The binder covered a surface of a YggL family protein from Limnobacter made up of several strands, a helix beside them and the surrounding loops. This surface combined exposed aromatic side chains and glycines with a number of acidic residues.

Target sequence: MYAPNKQRSRRLRKKLHIGEFQEMGFEFEAELEAPTELKVQESLVDAFLSEVVEPRSLTFGGWITGGFIASYGPGFVSEKDREAINEWLVRRPELKNIHVGSLVDAWYPPSRD

Starting sequence of the 84-residue helical minibinder: MRREELRRYLERIRSMPPDEALEFYREYEDEISEVVDEVAEELGIEEAARHFKRELRRGAAKNPKILHIAFYGLGRRIEKVLSQ

Co-folded model of the target and the binder:
Amino acid sequence: MYAPNKQRSRRLRKKLHIGEFQEMGFEFEAELEAPTELKVQESLVDAFLSEVVEPRSLTFGGWITGGFIASYGPGFVSEKDREAINEWLVRRPELKNIHVGSLVDAWYPPSRD
Amino acid sequence: MRREELRRYLERIRSMPPDEALEFYREYEDEISEVVDEVAEELGIEEAARHFKRELRRGAAKNPKILHIAFYGLGRRIEKVLSQ
Repeated sequence: MYAPNKQRSRRLRKKLHIGEFQEMGFEFEAELEAPTELKVQESLVDAFLSEVVEPRSLTFGGWITGGFIASYGPGFVSEKDREAINEWLVRRPELKNIHVGSLVDAWYPPSRD
Repeated sequence: MRREELRRYLERIRSMPPDEALEFYREYEDEISEVVDEVAEELGIEEAARHFKRELRRGAAKNPKILHIAFYGLGRRIEKVLSQ
């Protein structure tokens, strides 16, 4: 039986990315302004990656209509990163109803089940 | 049929500690890739599967965080398509 008050070691917290080793990310949602060919959507993803995600050393999973953003390497996404993602998305005439979420755990993101 | 198989892979990766998830992915990489391709073709989202694989090639071999983000994002895309 695991002791409920036992503090995990620093080594274990670092290995599991919990406690002081937690890393944060955020979700975003967007809608297509109109029916849009998948090739155009792919071009938006490519531009997203090259113009804001990669220059800020971020990683992105999902699609242009919604996904998860976190730091590529060790570290924290910043409020400036969230702002940059939001500003890029809202400037796309192909997209509408942009919503960039609050910071959540990047290693153990909330369940969608 | 293959969608249930993919969902089980997504659940297993999500439920594992980071290092174990990476080892599991390395062991089953070829099968996972095949299942992802088949599901993406069935759902008409081959471009999303391509992005998924690009992210994994970019860094998952040494960084389990990228593995988790890629699987989480793919799952989101699939759920969004199926909820239409």

All structures and binding effects described here were computed and would need experimental confirmation. The starting design met the target mainly through its third and fourth helices. Each variant was made from the running best, initially the starting design, and compared with it. Swaps always refer to binder residues.

Gly73Asn added a side chain in helix 4, where the glycine had only grazed target Gly61 and Gly62. What it did to predicted binding was reduce it sharply. The variant could not be placed on the target with confidence. The helix probably lay too close to the target here to leave room for asparagine.

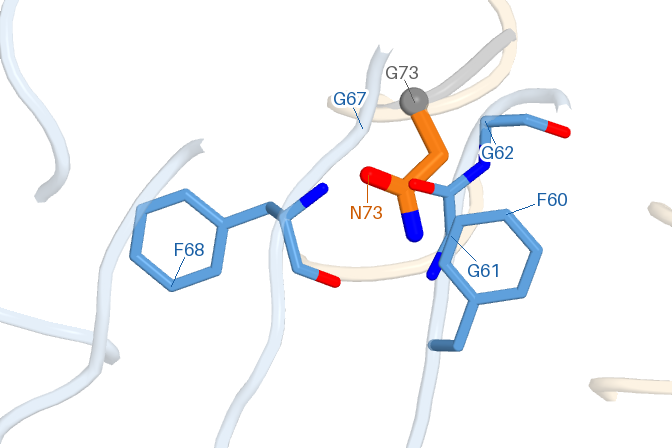
Gly73Asn laid onto the earlier design's pose near target Gly61, Gly62 and Phe68, with the old residue gray, the new one orange and target residues blue. These views use one predicted model apiece and draw its polar contacts as dashes; some don't hold up in repeat predictions, and the text doesn't count them.

Val35Ala/Ile69Thr changed a helix 2 valine with no lasting target contact and a helix 4 isoleucine that rested on target Thr59, Phe68 and Ala70. The computed call was weaker binding. Ala35 also made no lasting contact, while Thr69 exchanged target Ala70 for Phe60. A smaller, more polar residue may have covered this largely nonpolar patch less well, although this variant did not separate the swaps.

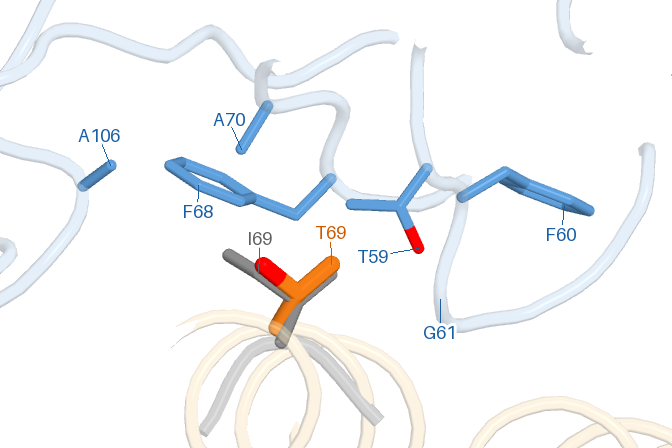
Ile69Thr beside target Thr59, Phe60, Phe68 and Ala70.

Pro18Ile replaced a helix 2 proline that lay against target Trp107. It yielded a binder predicted to grip the target less firmly than the running best. No reliable pose emerged. Proline rings sit well against aromatic faces and can stabilize the start of a helix, and either role may have been lost.

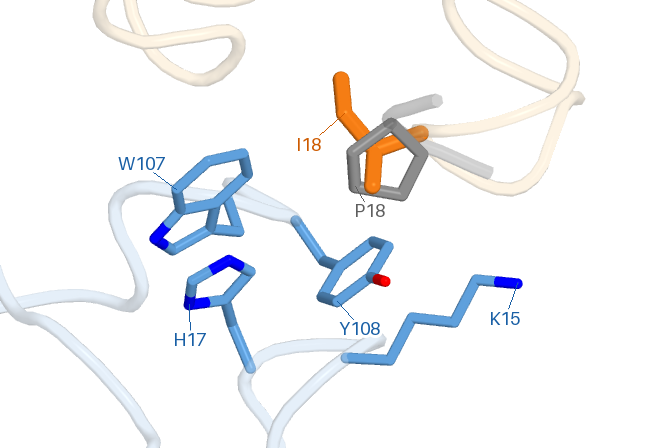
Pro18Ile near target His17, Trp107 and Tyr108.

Lys65Glu reversed a charge in helix 4. The lysine had formed a salt bridge with target Glu23, hydrogen-bonded to the backbone of target Ser71 and Gly73, and leaned on target Trp107. The verdict was a large loss of predicted affinity, with no dependable model of the complex. A carboxylate would probably repel target Glu23, and it could not donate hydrogen bonds to backbone carbonyls.

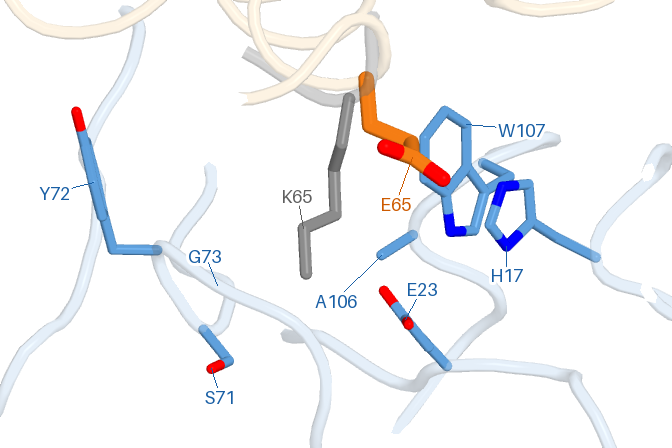
Lys65Glu laid onto the earlier design's pose among target Glu23, Ser71, Gly73 and Trp107.

Glu47Gly removed a helix 3 side chain that touched target Leu38, Glu42 and Trp63. With this swap, the target was predicted to find the binder a far tighter partner, and the variant became the running best. Gly47 scarcely reached those residues, and binder Lys65 gained a hydrogen bond to the side chain of target Ser71. The old glutamate had held its negative charge close to target Glu42, so relief of that repulsion probably outweighed the lost packing.

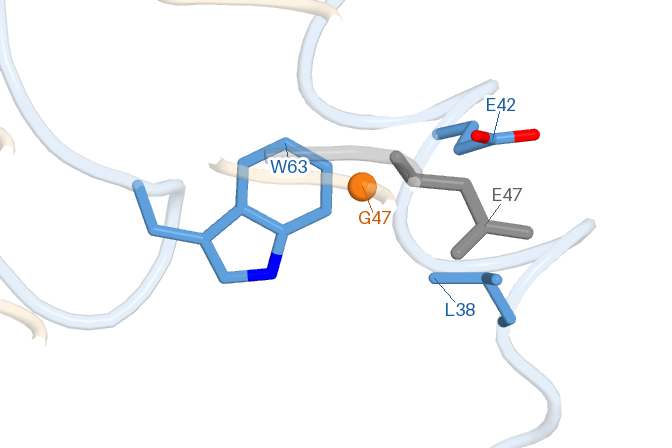
Glu47Gly opposite target Leu38, Glu42 and Trp63.

Ile66Val shortened a helix 4 side chain that was by then in contact with target Thr59 and Tyr72. Its effect on modelled binding was favorable, and it was carried forward with Glu47Gly. Val66 touched only target Tyr72, while binder Arg58 and Arg76 gained hydrogen bonds to the backbone of target Leu58 and Gly66, respectively. Binder Pro64 lost contact with target Trp107. The smaller residue may have let its neighbors settle more comfortably against the target.

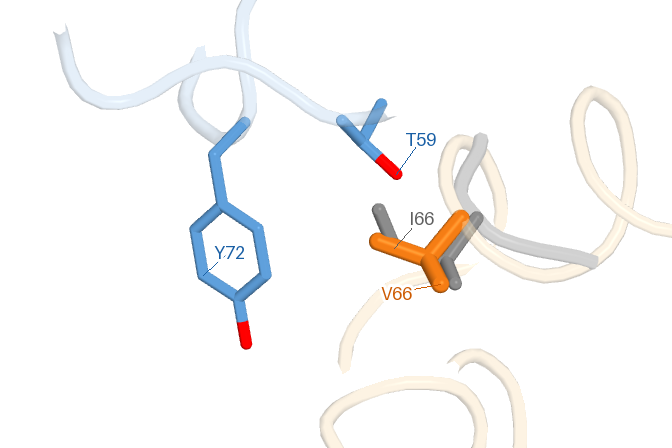
Ile66Val beside target Thr59 and Tyr72.

Ile69Thr, now made alone, altered the residue seated on target Thr59, Phe68 and Ala70. What it did to computed binding was reduce it. Thr69 again traded target Ala70 for Phe60, and binder Arg58 and Arg76 lost hydrogen bonds to the target backbone. The patch appeared to prefer the larger hydrophobic residue, and this swap may have been enough to explain the earlier result with Val35Ala.

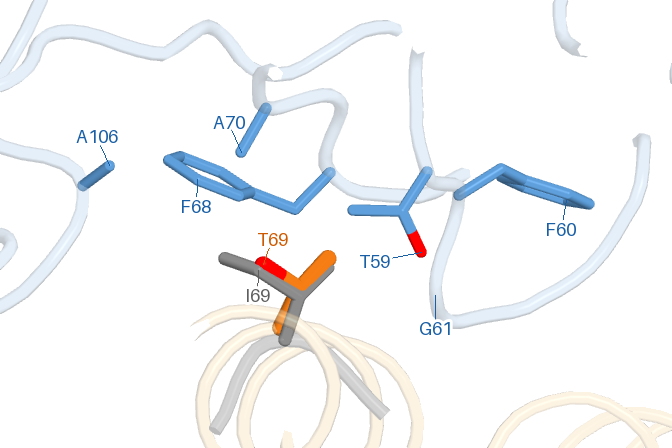
Ile69Thr with target Thr59, Phe60, Phe68, Ala70 and Ala106.

Lys65Trp put a bulky aromatic residue in place of the lysine that engaged target Glu23, Ser71, Gly73 and Trp107. The call was much weaker predicted binding, and the binder's placement became uncertain. Tryptophan could not replace the salt bridge and was probably too broad for the site. Together with Lys65Glu, this suggested that the site needed more than the absence of a negative charge.

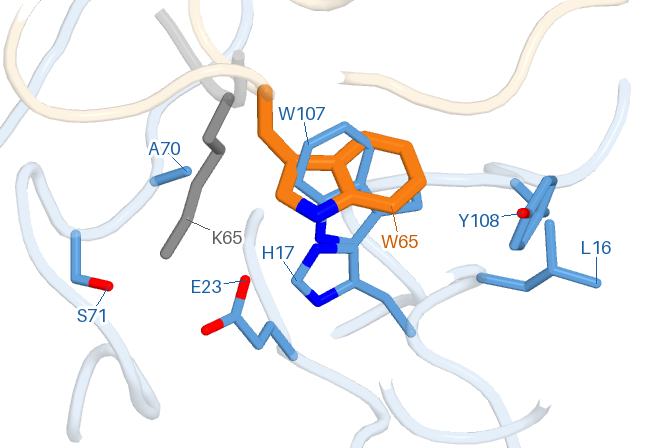
Lys65Trp laid onto the earlier design's pose near target Glu23, Ser71 and Trp107.

His51Ile/Lys65Tyr changed the same lysine along with a helix 3 histidine, which nestled against target Leu49, Phe60 and Trp63 and hydrogen-bonded to the backbone of that phenylalanine. The pair yielded a binder expected to grip far less firmly. Ile51 touched only target Val45 and Leu49. Tyr65 kept the bonds to the target backbone and the contact with target Trp107, but formed no salt bridge. Lost polar interactions at either position could have been responsible.

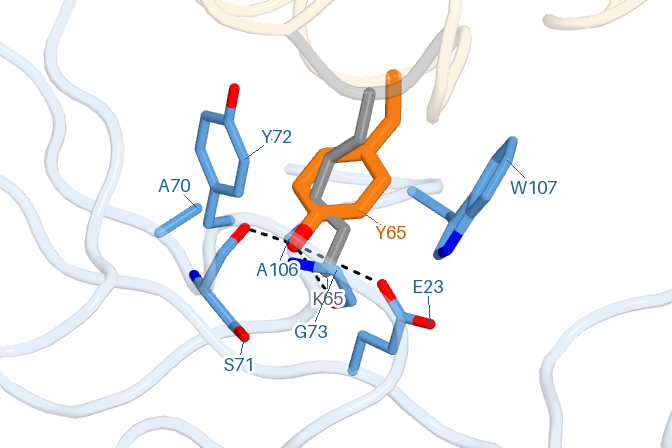
Lys65Tyr among target Glu23, Ala70, Ser71, Gly73 and Trp107.

His51Gln/Glu55Lys replaced that histidine, with its contacts to target Leu49, Phe60 and Trp63, and a glutamate one turn along helix 3 that hydrogen-bonded to target Thr59. The verdict was a loss of modelled affinity. Gln51 lay against target Val45 and Trp63 without the backbone bond to target Phe60. Lys55 bonded to that backbone instead and kept the link to target Thr59. This exchange apparently fell short, though the share of each swap was unclear.

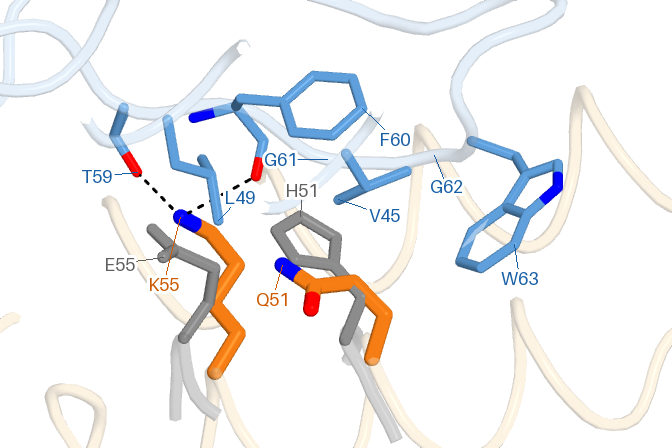
His51Gln/Glu55Lys with target Val45, Leu49, Thr59, Phe60 and Trp63.

Ala70Phe enlarged a helix 4 residue that just brushed target Gly61. With this swap, the target was predicted to find the binder a much looser partner. No trustworthy pose was obtained. As at binder position 73, the likely cause was crowding where the helix passed close to the target backbone.

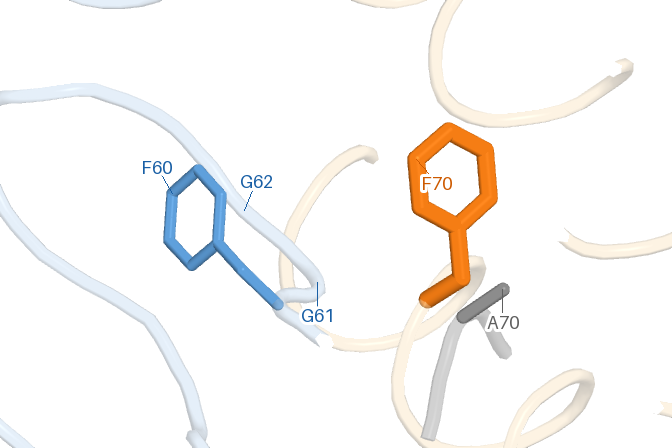
Ala70Phe next to target Phe60, Gly61 and Gly62.

Ile69Glu introduced a charge where the isoleucine covered target Thr59, Phe68 and Ala70. Its effect on predicted binding was strongly detrimental, and the complex could not be modelled reliably. Burying a carboxylate on this patch would probably cost more than burying a hydroxyl group, consistent with the milder result for threonine.

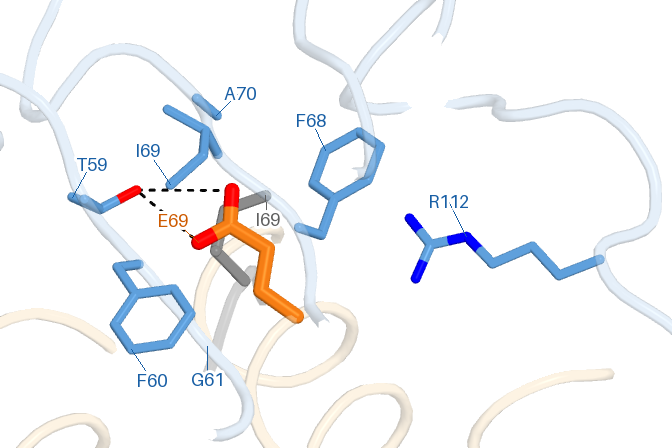
Ile69Glu beside target Thr59, Phe68 and Ala70.

Arg77Gly removed a helix 4 side chain that lay along target Trp63. What this did to computed binding was reduce it greatly. Gly77 made no sustained contact, and binder Arg58 and Arg76 lost hydrogen bonds to the target backbone. Uncovering the tryptophan probably contributed, and glycine may also have loosened the helix.

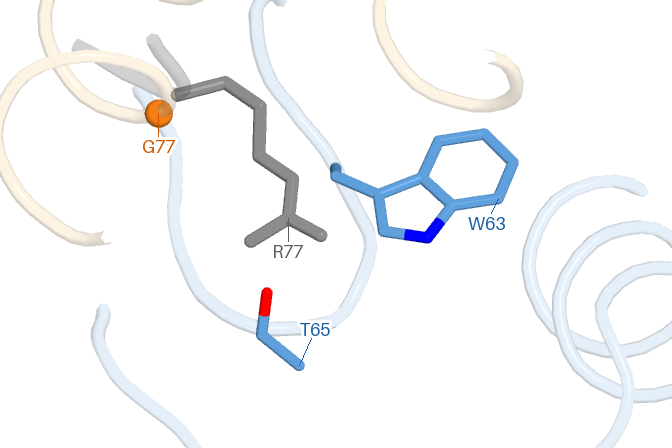
Arg77Gly near target Trp63 and Thr65.

Glu55Lys, on its own, reversed the charge of the helix 3 residue bonded to target Thr59. The computed call was weaker binding. Lys55 kept that bond and added packing and a backbone hydrogen bond with target Phe60, but binder Arg58 lost its hold on target Leu58 and Tyr72. The extra positive charge may have disturbed this nearby arginine, which had lost the same contacts in His51Gln/Glu55Lys.

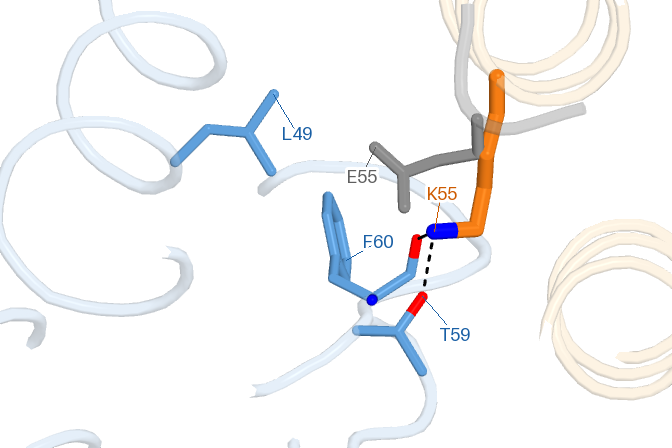
Glu55Lys with target Leu49, Thr59 and Phe60.

Val66His placed a polar ring in helix 4 where the valine touched target Tyr72. It yielded a binder predicted to hold the target less firmly. His66 contacted and hydrogen-bonded to both target Thr59 and Tyr72, yet binder Arg58, Asn63 and Lys65 each gave up a hydrogen bond. Since valine had also outperformed isoleucine, extra bulk here seemed to come at the expense of neighboring interactions.

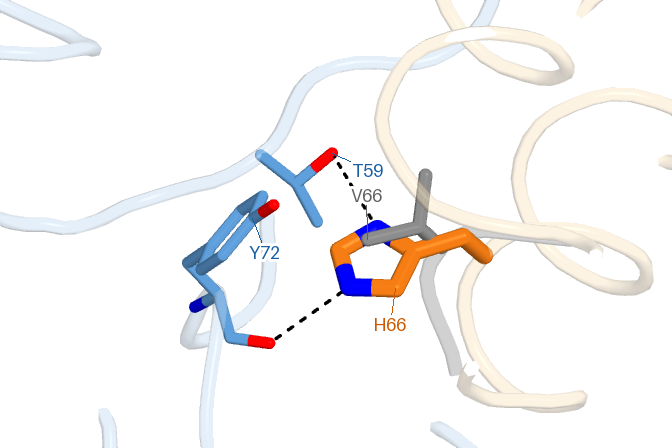
Val66His beside target Thr59 and Tyr72.

His68Lys/Arg77Gln changed two helix 4 residues: a histidine that touched target Trp107 and bonded to its backbone, and the arginine on target Trp63. The verdict was a gain in predicted affinity, and both swaps joined the running best. Lys68 preserved the histidine's contacts. Gln77 stayed on target Trp63, reached target Gly62, and hydrogen-bonded to target Thr65 and the backbone of target Gly66. Binder Arg14 also picked up target Pro109 and Ser111, while some contacts elsewhere lapsed. The fit of the glutamine amide to the target loop was a plausible cause, but neither swap was tested alone.

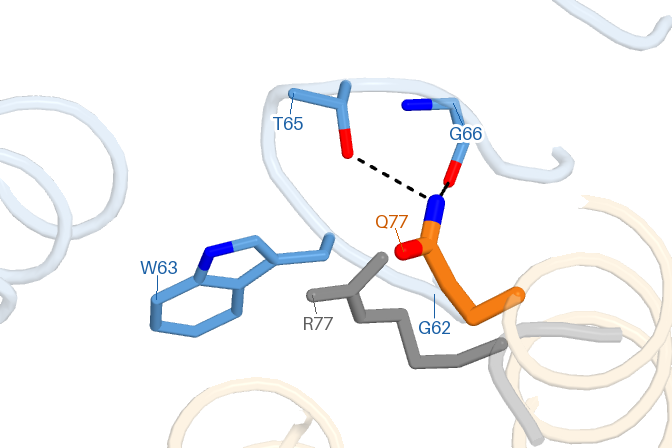
Arg77Gln among target Gly62, Trp63, Thr65 and Gly66.

Ala48Pro replaced a helix 3 alanine that sat against target Trp63. With this swap, the target was predicted to find the binder an essentially unchanged partner, and the running best kept its alanine. Pro48 made the same contact. Proline often strains a helix, but it was apparently tolerated at this position.

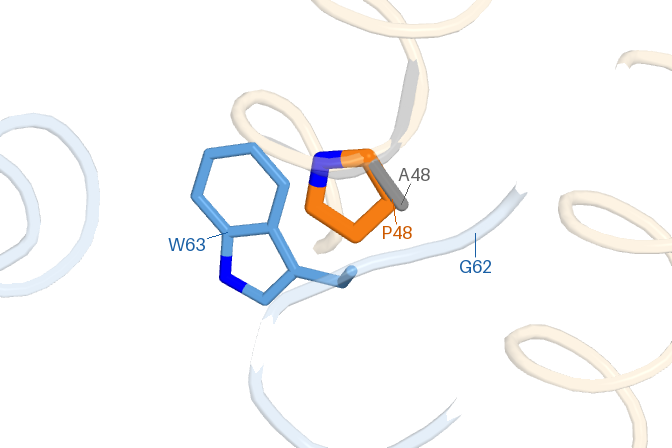
Ala48Pro next to target Gly62 and Trp63.

The best design overall carried Glu47Gly/Ile66Val/His68Lys/Arg77Gln. It was predicted to bind far better than the starting design, and its interface was modelled with confidence.

Final sequence: MRREELRRYLERIRSMPPDEALEFYREYEDEISEVVDEVAEELGIEGAARHFKRELRRGAAKNPKVLKIAFYGLGRQIEKVLSQ

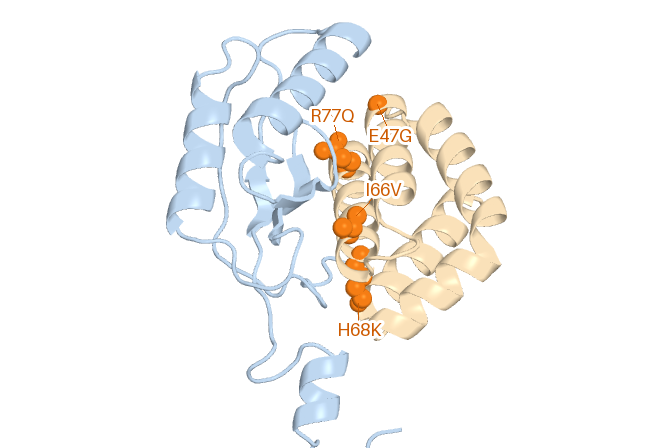
The whole final complex, with the target pale blue, the binder pale orange and the side chains that differ from the start shown as orange spheres.

Taken together, the predictions favored a binder whose fourth helix fitted closely against the target. That helix did best with lysine at position 65, facing target Glu23 and the nearby backbone, a compact valine at 66, and a hydrophobic isoleucine at 69 over target Phe68 and Ala70. It also favored very small residues at 70 and 73, and the pairing of lysine at 68 with glutamine at 77, which lay against target Trp107 and Trp63, respectively. Elsewhere in the binder, the predictions preferred proline at 18, glycine over glutamate at 47, and glutamate over lysine at 55. Binder His51 tied helix 3 to target Phe60 and Trp63 but was never changed alone, and the salt bridges from binder Arg50, Arg54, Arg58, Arg76 and Lys80 to the target's acidic residues went untested.

The predictions disfavored negative charge near target Glu23 or Glu42, polar residues at binder position 69, added bulk at 65, 66, 70 or 73, and removal of the side chain at 77. New contacts alone did not ensure better predicted binding, as the swaps to Lys55 and His66 showed when their neighbors lost hydrogen bonds to the target.